# Fitting a helical minibinder to a DUF222 protein

The starting design is a 79-residue minibinder that lays its first two helices against a DUF222 domain-containing protein from an uncultured Jatrophihabitans species.

Target sequence: MSDTLVAGHALGLLAAAHTLLDDLLTVDRTGDTDDEVLAVLRETERLRRRLDAVDYRGIHEAERRGLPHAHGCKTTGRLLEQMLRVNSTTAHDRVKAAAAAGPRTGLTGEALGPVFPHVAAGQAQGVV

Starting design: MTKEDKLILEIMKKDIENLIKKQDEEKLDKNEALDYIKIMFKIVLDSLSYSSESYREVSKEAKKLKRENIKLIKERAKR

Structure prediction before any mutation:
């Protein structure tokens, strides 16, 4: 039962996104107008910014489950450094941003909104 | 200043106002509130346009807003 509802659902969505990225990498662009070339650059940046909001949800889930300690790391930032092979500053900044603009869980298990809900919405839309 | 930069500054203003209003509910002390505001400024400043003129104008307004809100947080802490 749990395998069908939890495992792989987010990974399935990411697999579909990677398939779309494969298409973007192979589509013939020689017919694009100048305006279309610029628009693709803008939309690529918007996607890049939206991935921060996705990342906050993953960081939140890893923290909620205690995964850093389960993997011998004292902090979430150390887990990200080790697992993702990003430098310490990058890892630390991602965890701080997730704390400020990502989801939170209250003491009784209730969902809390981000500390900065408008920044969070802006990042989810790729505006911020 | 671009239209997008103005939107980002308004987003920042709304979230700082919300943090100040929720301080009791969030049970944040002064240092925690200041730490959150520093994080938000990094997020927002990284998202602003980097033309030399627009960046200077928007960074100046963001720093002004940060100073004003730090003053407000300190005034409330006196009580």
């Amino acid at each position: 039962m749990s395998d069908t509802l939890v495992a792989g659902h987010a990974l399935g969505l990411l697999a579909a996104a990677h398939t779309l990225l494969d298409d973007l990498l192979t589509v013939d662009r020689t017919g694009d107008t100048d305006d279309e070339v610029l628009a693709v650059l803008r939309e690529t940046e918007r996607l890049r910014r939206r991935l921060d909001a996705v990342d906050y949800r993953g960081i939140h889930e890893a923290e909620r489950r205690g995964l850093p300690h389960a993997h011998g790391c004292k902090t979430t930032g150390r887990l990200l450094e080790q697992m993702l092979r990003v430098n310490s500053t990058t890892a630390h900044d991602r965890v701080k941003a997730a704390a400020a603009a990502g989801p939170r869980t209250g003491l009784t298990g209730e969902a809390l909104g981000p500390v900065f809900p408008h920044v969070a919405a802006g990042q989810a839309q790729g505006v911020v | 200043m671009t239209k997008e930069d103005k939107l980002i500054l308004e987003i920042m203003k709304k979230d700082i106002e919300n943090l100040i209003k929720k301080q009791d509910e969030e049970k944040l002390d002064k240092n925690e509130a200041l730490d959150y505001i520093k994080i938000m400024f990094k997020i927002v400043l990284d998202s602003l346009s980097y033309s030399s003129e627009s960046y200077r104008e928007v960074s100046k307004e963001a720093k002004k807003l940060k100073r004003e809100n730090i003053k407000l947080i300190k005034e409330r802490a006196k009580r």

Binder helix 1 runs past the target's Phe116, Pro117, His118 and Val119, where a loop becomes a helix. Binder helix 2 shares that patch and extends along the target's Asp93, Lys96, Ala97 and Ala100. Below, residues are the binder's unless assigned to the target.

Every structure and binding effect here is a computed estimate, not a measurement. Each candidate is built on and compared with the current lead, initially the starting design.

## Around the target's Phe116 and His118

Problem: Ile11 rests on the target's His118 and Val119, Leu19 touches its Phe116, and Glu26 pairs with its Arg104. What does I11T+L19M+E26H do?

Solution: The combination is computed to be unfavorable. Thr11 and Met19 keep their partners, but His26 makes no lasting contact. The lost salt bridge may matter, as may the more polar residue at 11.

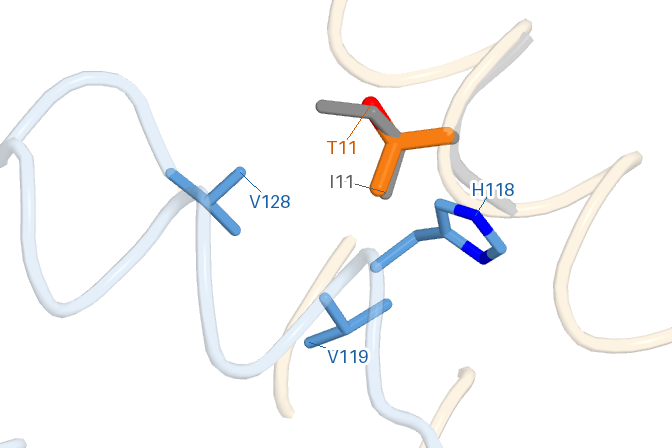
I11T beside the target's His118, Val119 and Val128, with the old side chain gray, the new one orange and target residues blue. Dashes in these pictures mark polar contacts in a single prediction; only those that persist from model to model count as bonds in the text.

Problem: Asp15 hydrogen-bonds to the target's His118 and Val119 backbone, and Tyr36 lies against its Ala100, Val115 and Phe116. How does D15Q+Y36I fare?

Solution: It is computed to be strongly unfavorable, with no reliable placement of the binder. Removing both a carboxylate and an aromatic ring may undermine the central patch.

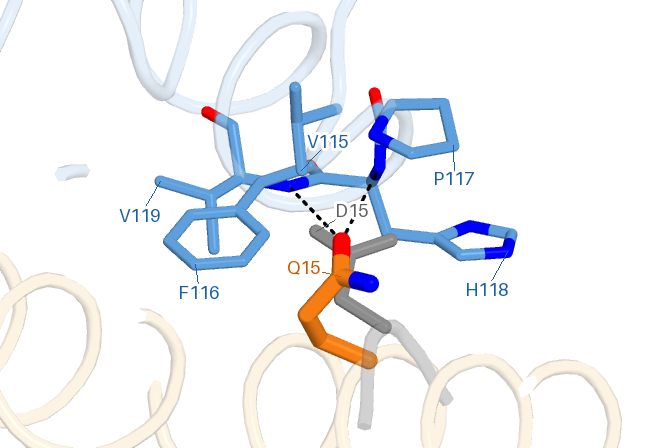
D15Q with target residues Val115 through Val119.

Problem: Asn18 grazes the target's Pro117 and His118, Glu25 has no partner, and Tyr36 sits as before. What about N18E+E25K+Y36F?

Solution: This candidate is computed to be favorable and becomes the current lead. Glu18 hydrogen-bonds to the target's His118 side chain in place of Asp15, while Lys25 stays free. Phe36 additionally reaches the target's Ala99, plausibly suiting this nonpolar surface, though the credit cannot be divided.

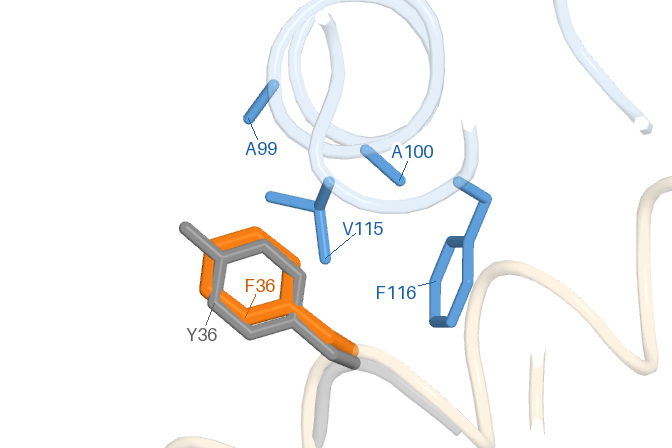
Y36F among the target's Ala99, Ala100, Val115 and Phe116.

Problem: Leu7 touches the target's Val127, and Asp15 holds its backbone. What follows from L7G+D15L?

Solution: The change is computed to be very unfavorable. Gly7 loses contact, and Leu15 touches the target's Phe116 and Val119 without hydrogen bonding. The first turn of a helix exposes backbone NH groups, which aspartate can satisfy and leucine cannot.

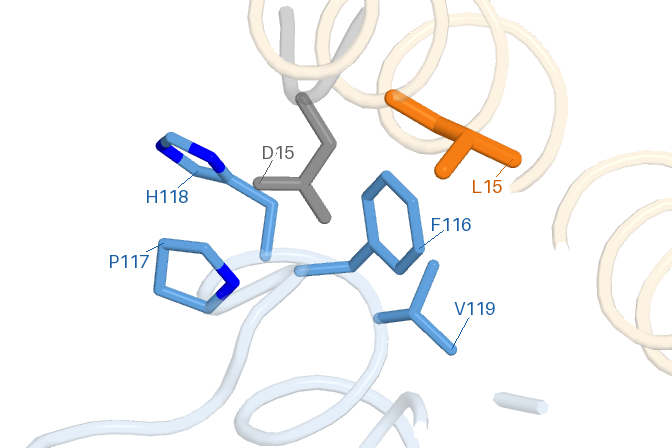
D15L near the target's Phe116, His118 and Val119.

## Helix 2 and its neighbors across the interface

Problem: Lys22 brushes the target's Val115, while Ile39 lies on its Lys96 and Ala100. Does K22L+I39T matter?

Solution: It is computed to be neutral, so the lead stays. Leu22 settles against the target's Val115, and Thr39 keeps isoleucine's partners, suggesting that position 39 tolerates a small polar group.

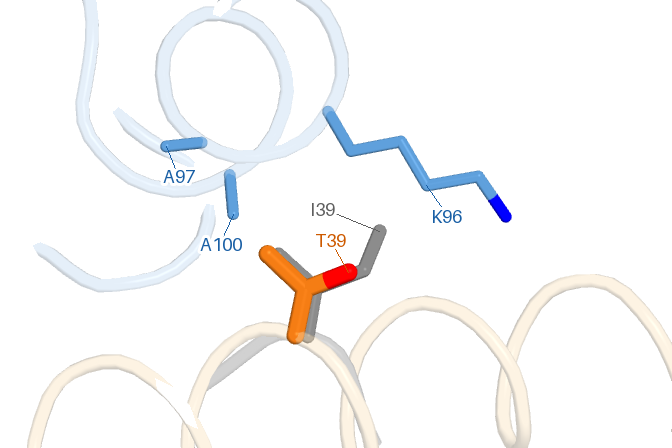
I39T beside the target's Lys96, Ala97 and Ala100.

Problem: Ile37 touches the target's Phe116, Met40 its Phe116 and Val119, and Lys78 has no target partner. Where does I37A+M40L+K78A land?

Solution: This too is computed to be neutral and is not kept. Leu40 preserves methionine's contacts, Ala37 only skims the target's Phe116, and Ala78 stays clear. Position 37 seems peripheral.

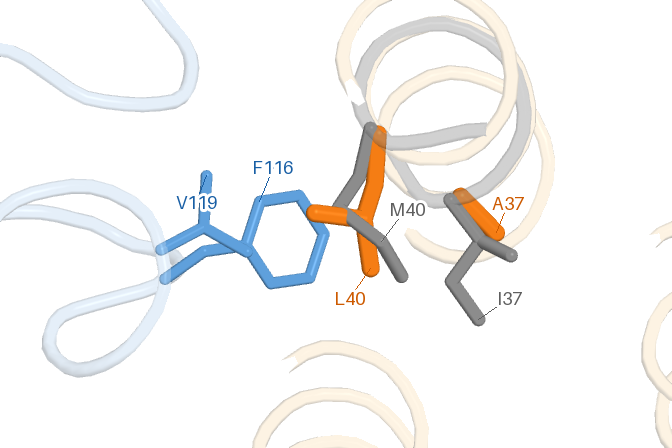
M40L and I37A with the target's Phe116 and Val119.

Problem: Lys42 forms a salt bridge with the target's Asp93, and Ile43 meets its Ala97 and Gln123. What happens with K42E+I43A?

Solution: The pair is computed to be strongly unfavorable. Glu42 switches to the target's Lys96, while Ala43 hardly reaches its Ala97. The new salt bridge apparently cannot repay the loss of the old one and of nonpolar bulk.

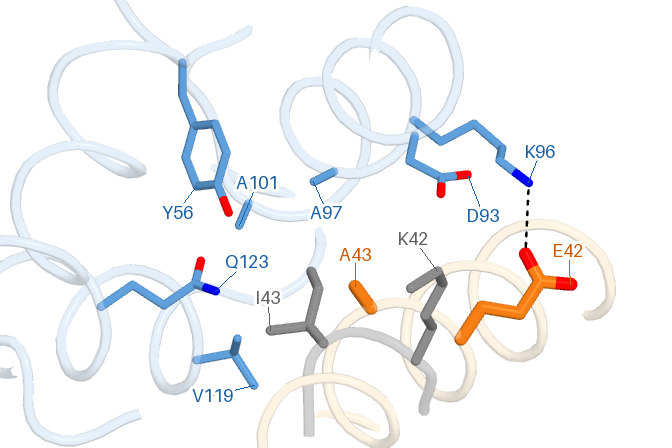
I43A and K42E near the target's Asp93, Lys96, Ala97 and Gln123.

Problem: Ile8 skims the target's Val127 and Val128, Lys14 leans on its His118, and Asp15 bonds to its backbone. How does I8A+K14A+D15S compare?

Solution: The trimmed candidate is computed to be unfavorable. Ala8 loses contact and Ala14 keeps it. Ser15 touches the target's Phe116 but drops the backbone bonds, perhaps being too short to reach.

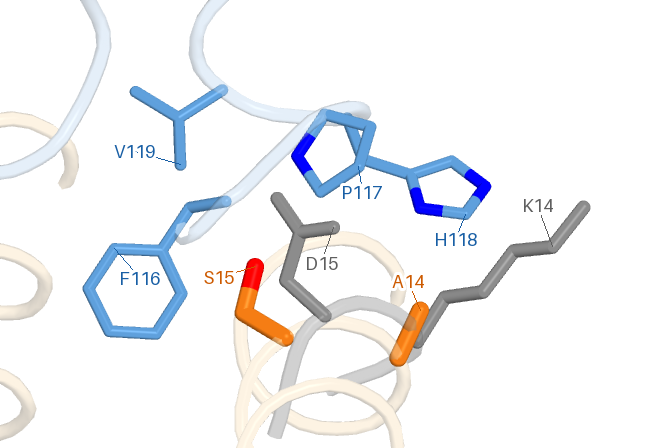
D15S and K14A with target residues Phe116 through Val119.

Problem: Leu7 meets the target's Val127, Asp15 its backbone, and Ile39 its Lys96 and Ala100. What comes of L7Y+D15V+I39W?

Solution: The result is computed to be very unfavorable, and no dependable bound arrangement emerges. Valine's side chain cannot hydrogen-bond, and the large rings may add crowding.

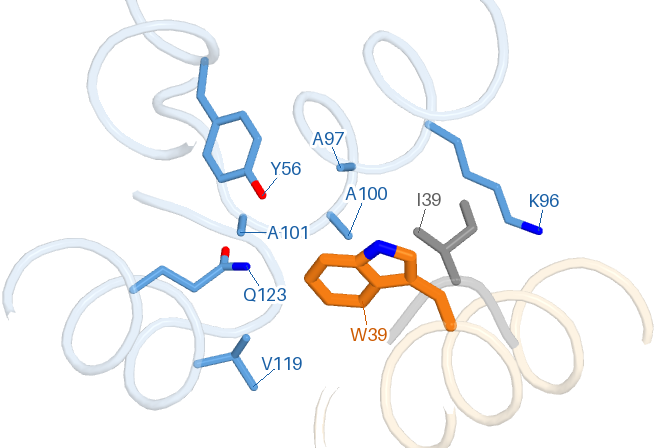
I39W near the target's Lys96, Ala97 and Ala100.

Problem: Ile37 touches the target's Phe116, Lys42 its Asp93, and Ile43 its Ala97 and Gln123. What is the effect of I37P+K42R+I43E?

Solution: It is computed to be strongly unfavorable. Arg42 keeps the salt bridge and Pro37 its contact, but Glu43 sits near the target's negative Asp52. Repulsion and a proline inside helix 2 are both plausible costs.

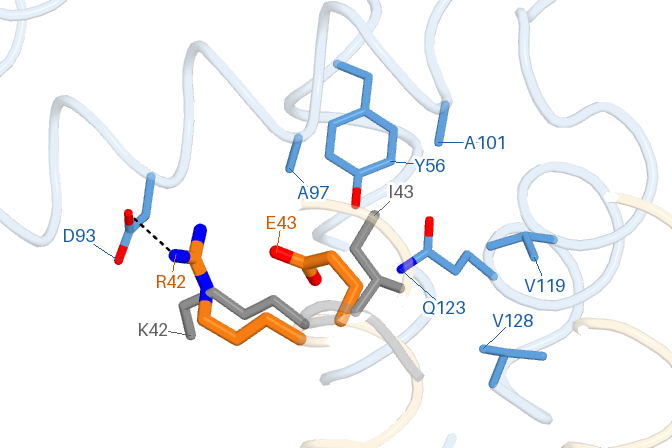
I43E and K42R near the target's Asp93, Ala97 and Gln123.

## Both helices around the target's Val119

Problem: Ile11 rests on the target's His118 and Val119, with Ile37 and Ile43 placed as before. What about I11L+I37V+I43P?

Solution: This set is computed to be very unfavorable, leaving the binder's position uncertain. The first two replacements are conservative, so suspicion falls on Pro43, which lacks the backbone NH a helix needs.

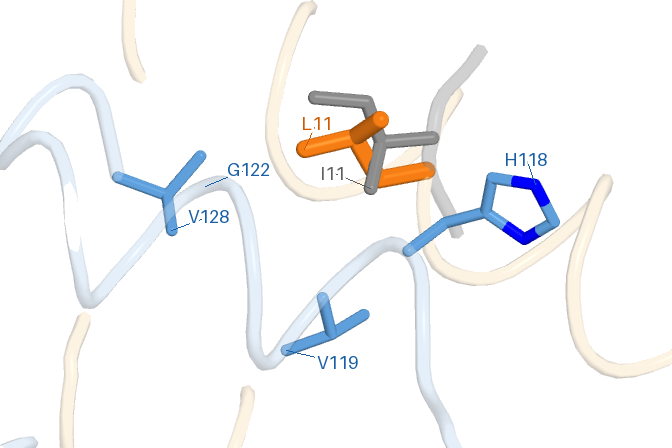
I11L beside the target's His118, Val119 and Gly122.

Problem: Asp15 bonds to the target's backbone, and Ile43 meets its Ala97 and Gln123. How does D15E+I43L do?

Solution: Despite the similar chemistry, it is computed to be unfavorable. Glu15 keeps the backbone bonds, but Leu43 shifts to the target's Val119, and Leu19 and Ile37 leave its Phe116. Side-chain length and branching probably govern how closely the helices sit.

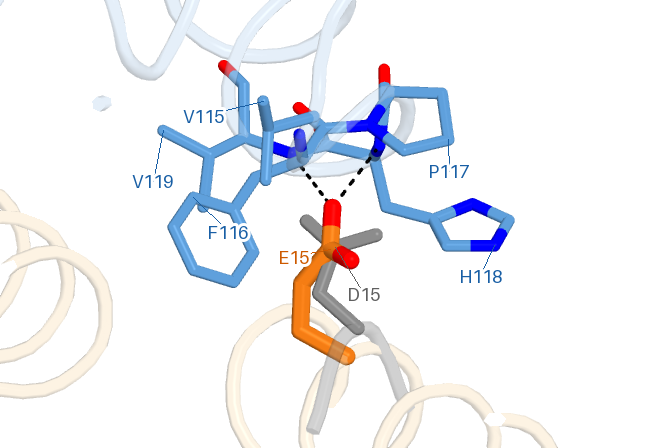
D15E with target residues Val115 through Val119.

Problem: Ile16 has no target partner, Lys22 brushes the target's Val115, and Phe36 contacts its Ala99, Ala100, Val115 and Phe116. What does I16Y+K22L+F36Y bring?

Solution: The trio is computed to be unfavorable. Tyr36 loses the target's Ala99, Leu22 rests on its Val115, and Tyr16 stays off the target. Tyr16 might disturb the binder's own packing, but the cause is unresolved.

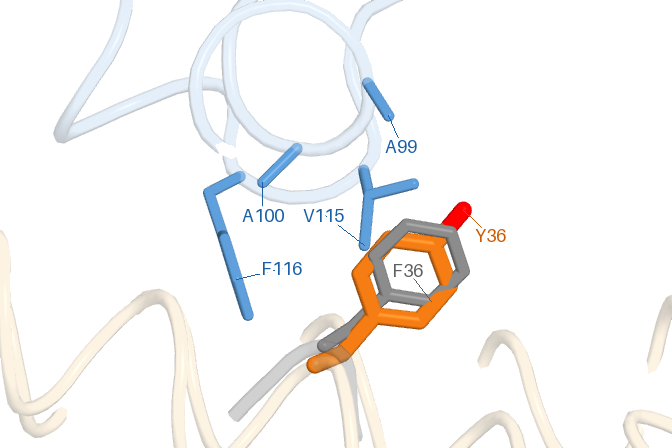
F36Y among the target's Ala99, Ala100, Val115 and Phe116.

Problem: Asp5 makes no lasting target contact, and Met40 covers the target's Phe116 and Val119. What about D5E+M40L?

Solution: The pair is computed to be favorable and joins the current lead. Leu40 keeps the same partners and Glu5 gains none, so contacts do not explain the gain. Glutamate suits helices and leucine is less flexible than methionine, although the earlier Leu40 candidate was neutral.

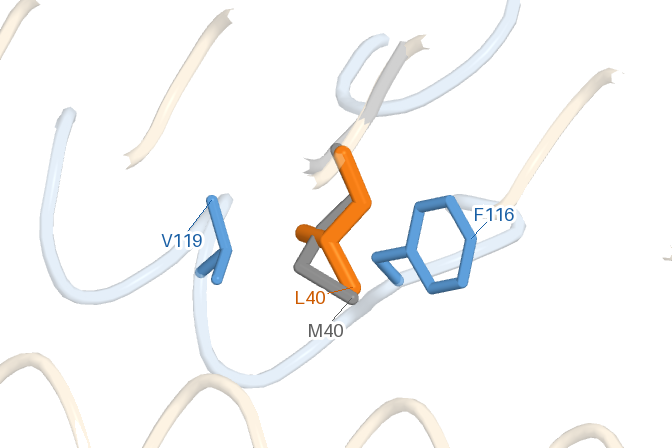
M40L against the target's Phe116 and Val119.

## Along the target's Lys96 and Ala100

Problem: Glu32 and Phe41 have no target partners, while Phe36 occupies its nonpolar patch. How does E32K+F36Y+F41Y fare?

Solution: It is computed to be neutral, and the lead stands. Lys32 and Tyr41 stay off the target, and Tyr36 again gives up the target's Ala99. Any preference for phenylalanine therefore looks modest or dependent on context.

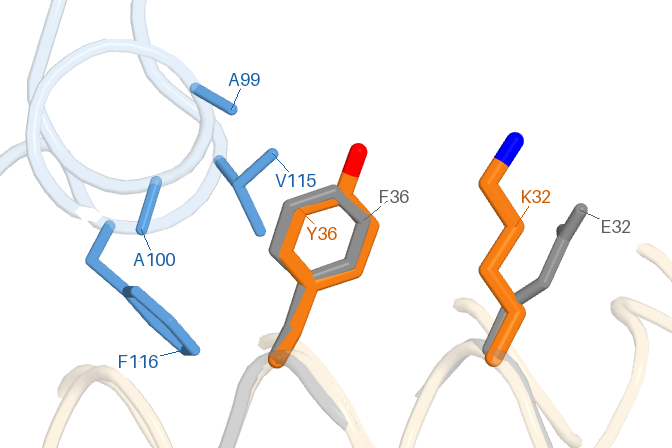
F36Y and E32K, with the target's Ala99, Ala100, Val115 and Phe116.

Problem: Phe36 sits as before, and Ile43 now touches the target's Ala97. What follows from F36W+I43F?

Solution: The enlargement is computed to be strongly unfavorable. Trp36 keeps its partners, and Phe43 spreads to the target's Ala100, Ala101, Val119 and Gln123. Yet Ile39 loses the target's Ala100 and Leu40 its Val119, suggesting that the added bulk displaces neighbors.

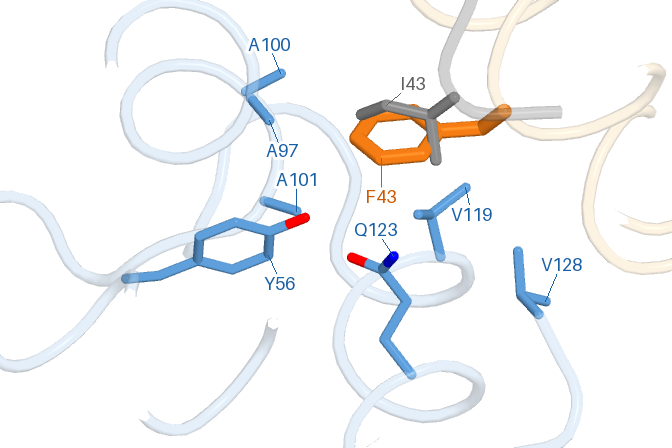
I43F among the target's Ala97, Ala100, Ala101, Val119 and Gln123.

Problem: Ile8 skims the target's Val127 and Val128, Ile11 rests on its His118 and Val119, and Asp15 bonds to their backbone. What does I8M+I11Q+D15H do?

Solution: This candidate is computed to be very unfavorable, without a trustworthy binding position. It probably weakens nonpolar packing and backbone bonding together.

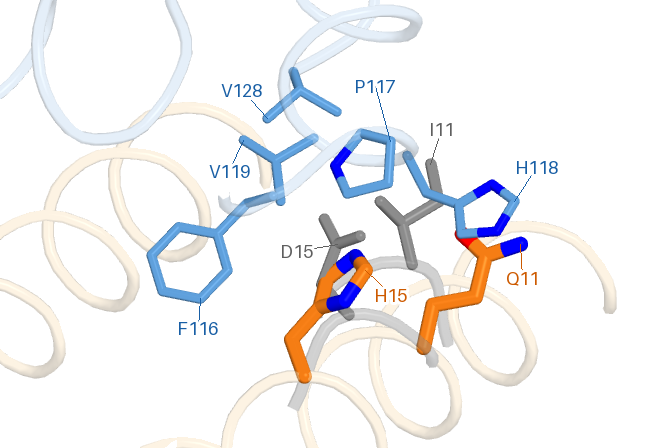
D15H and I11Q near the target's Phe116, His118 and Val119.

Problem: Ile39 lies on the target's Lys96 and Ala100, while Ser49 in a loop and Lys66 in helix 3 have no target partners. How does I39T+S49P+K66L compare?

Solution: It is computed to be favorable and becomes the current lead. Thr39 keeps its partners, and Asp15 takes back the bond to the target's His118 side chain from Glu18. Pro49 and Leu66 stay off the target. Since the earlier Thr39 candidate was neutral, they may help by steadying the binder's fold.

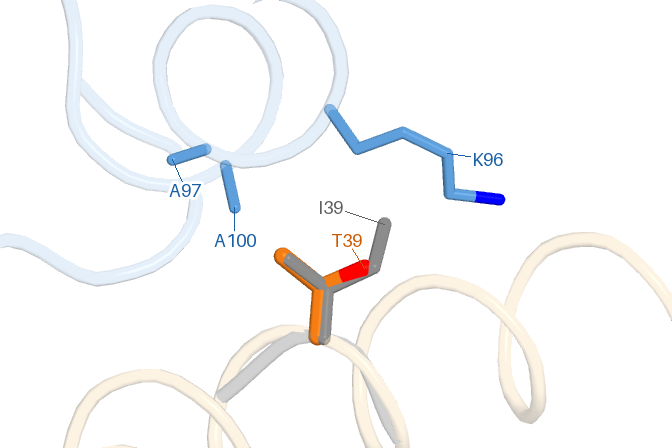
I39T with the target's Lys96, Ala97 and Ala100.

Problem: Phe36 and Thr39 flank the target's Ala100, while Ser47 touches its Val128 and bonds through the backbone to its Arg49. What about F36Y+T39D+S47E?

Solution: The combination is computed to be strongly unfavorable. Tyr36 loses the target's Ala99, and Asp39 pairs with its Lys96 but leaves its Ala100. Glu47 loses serine's contacts and approaches the target's Glu45. Repulsion and lost packing likely outweigh the salt bridge.

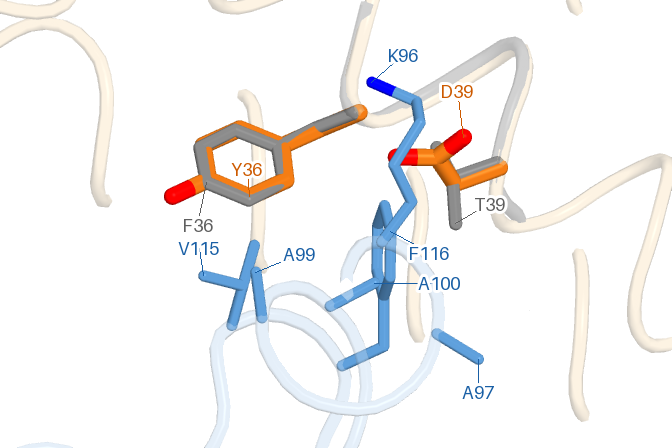
F36Y and T39D near the target's Lys96, Ala99, Ala100 and Phe116.

## What the target wants

The best design carries D5E+N18E+E25K+Y36F+I39T+M40L+S49P+K66L. It is computed to be far more favorable than the start, with a confidently predicted interface.

Final design: MTKEEKLILEIMKKDIEELIKKQDKEKLDKNEALDFIKTLFKIVLDSLPYSSESYREVSKEAKKLLRENIKLIKERAKR

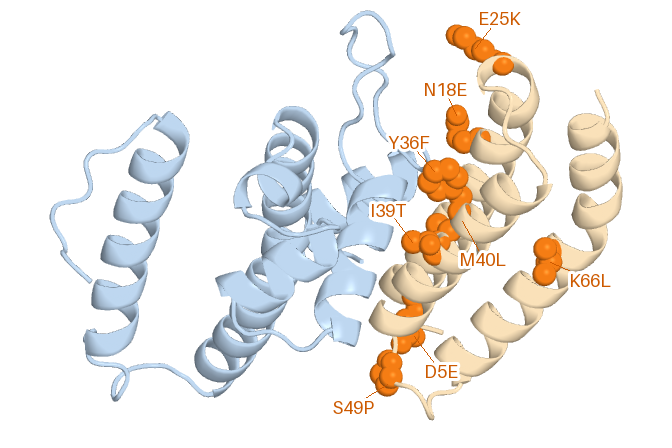
The whole final complex, with the target pale blue, the binder pale orange and side chains that differ from the start as orange spheres.

The predictions favor aspartate at binder position 15, bonding to the target's His118 and Val119 backbone, and isoleucine at 43, against its Ala97. Every candidate altering either is computed to be unfavorable, though none changes them alone.

They also favor a nonpolar surround for the target's Phe116 and Val119: Ile11, Leu19, leucine or methionine at 40, and phenylalanine at 36, where tyrosine can be tolerated. Position 39 accepts threonine or isoleucine. Around the edges, the favored design keeps Leu7 on the target's Val127, Glu18 by its His118, Glu26 opposite its Arg104, Lys42 opposite its Asp93, and a small Ser47.

The predictions argue against prolines within helix 2, oversized rings along its contact face, and acidic residues at 43 or 47, near the target's own acids. An added contact or salt bridge is no assurance of better predicted binding when it disturbs the existing fit.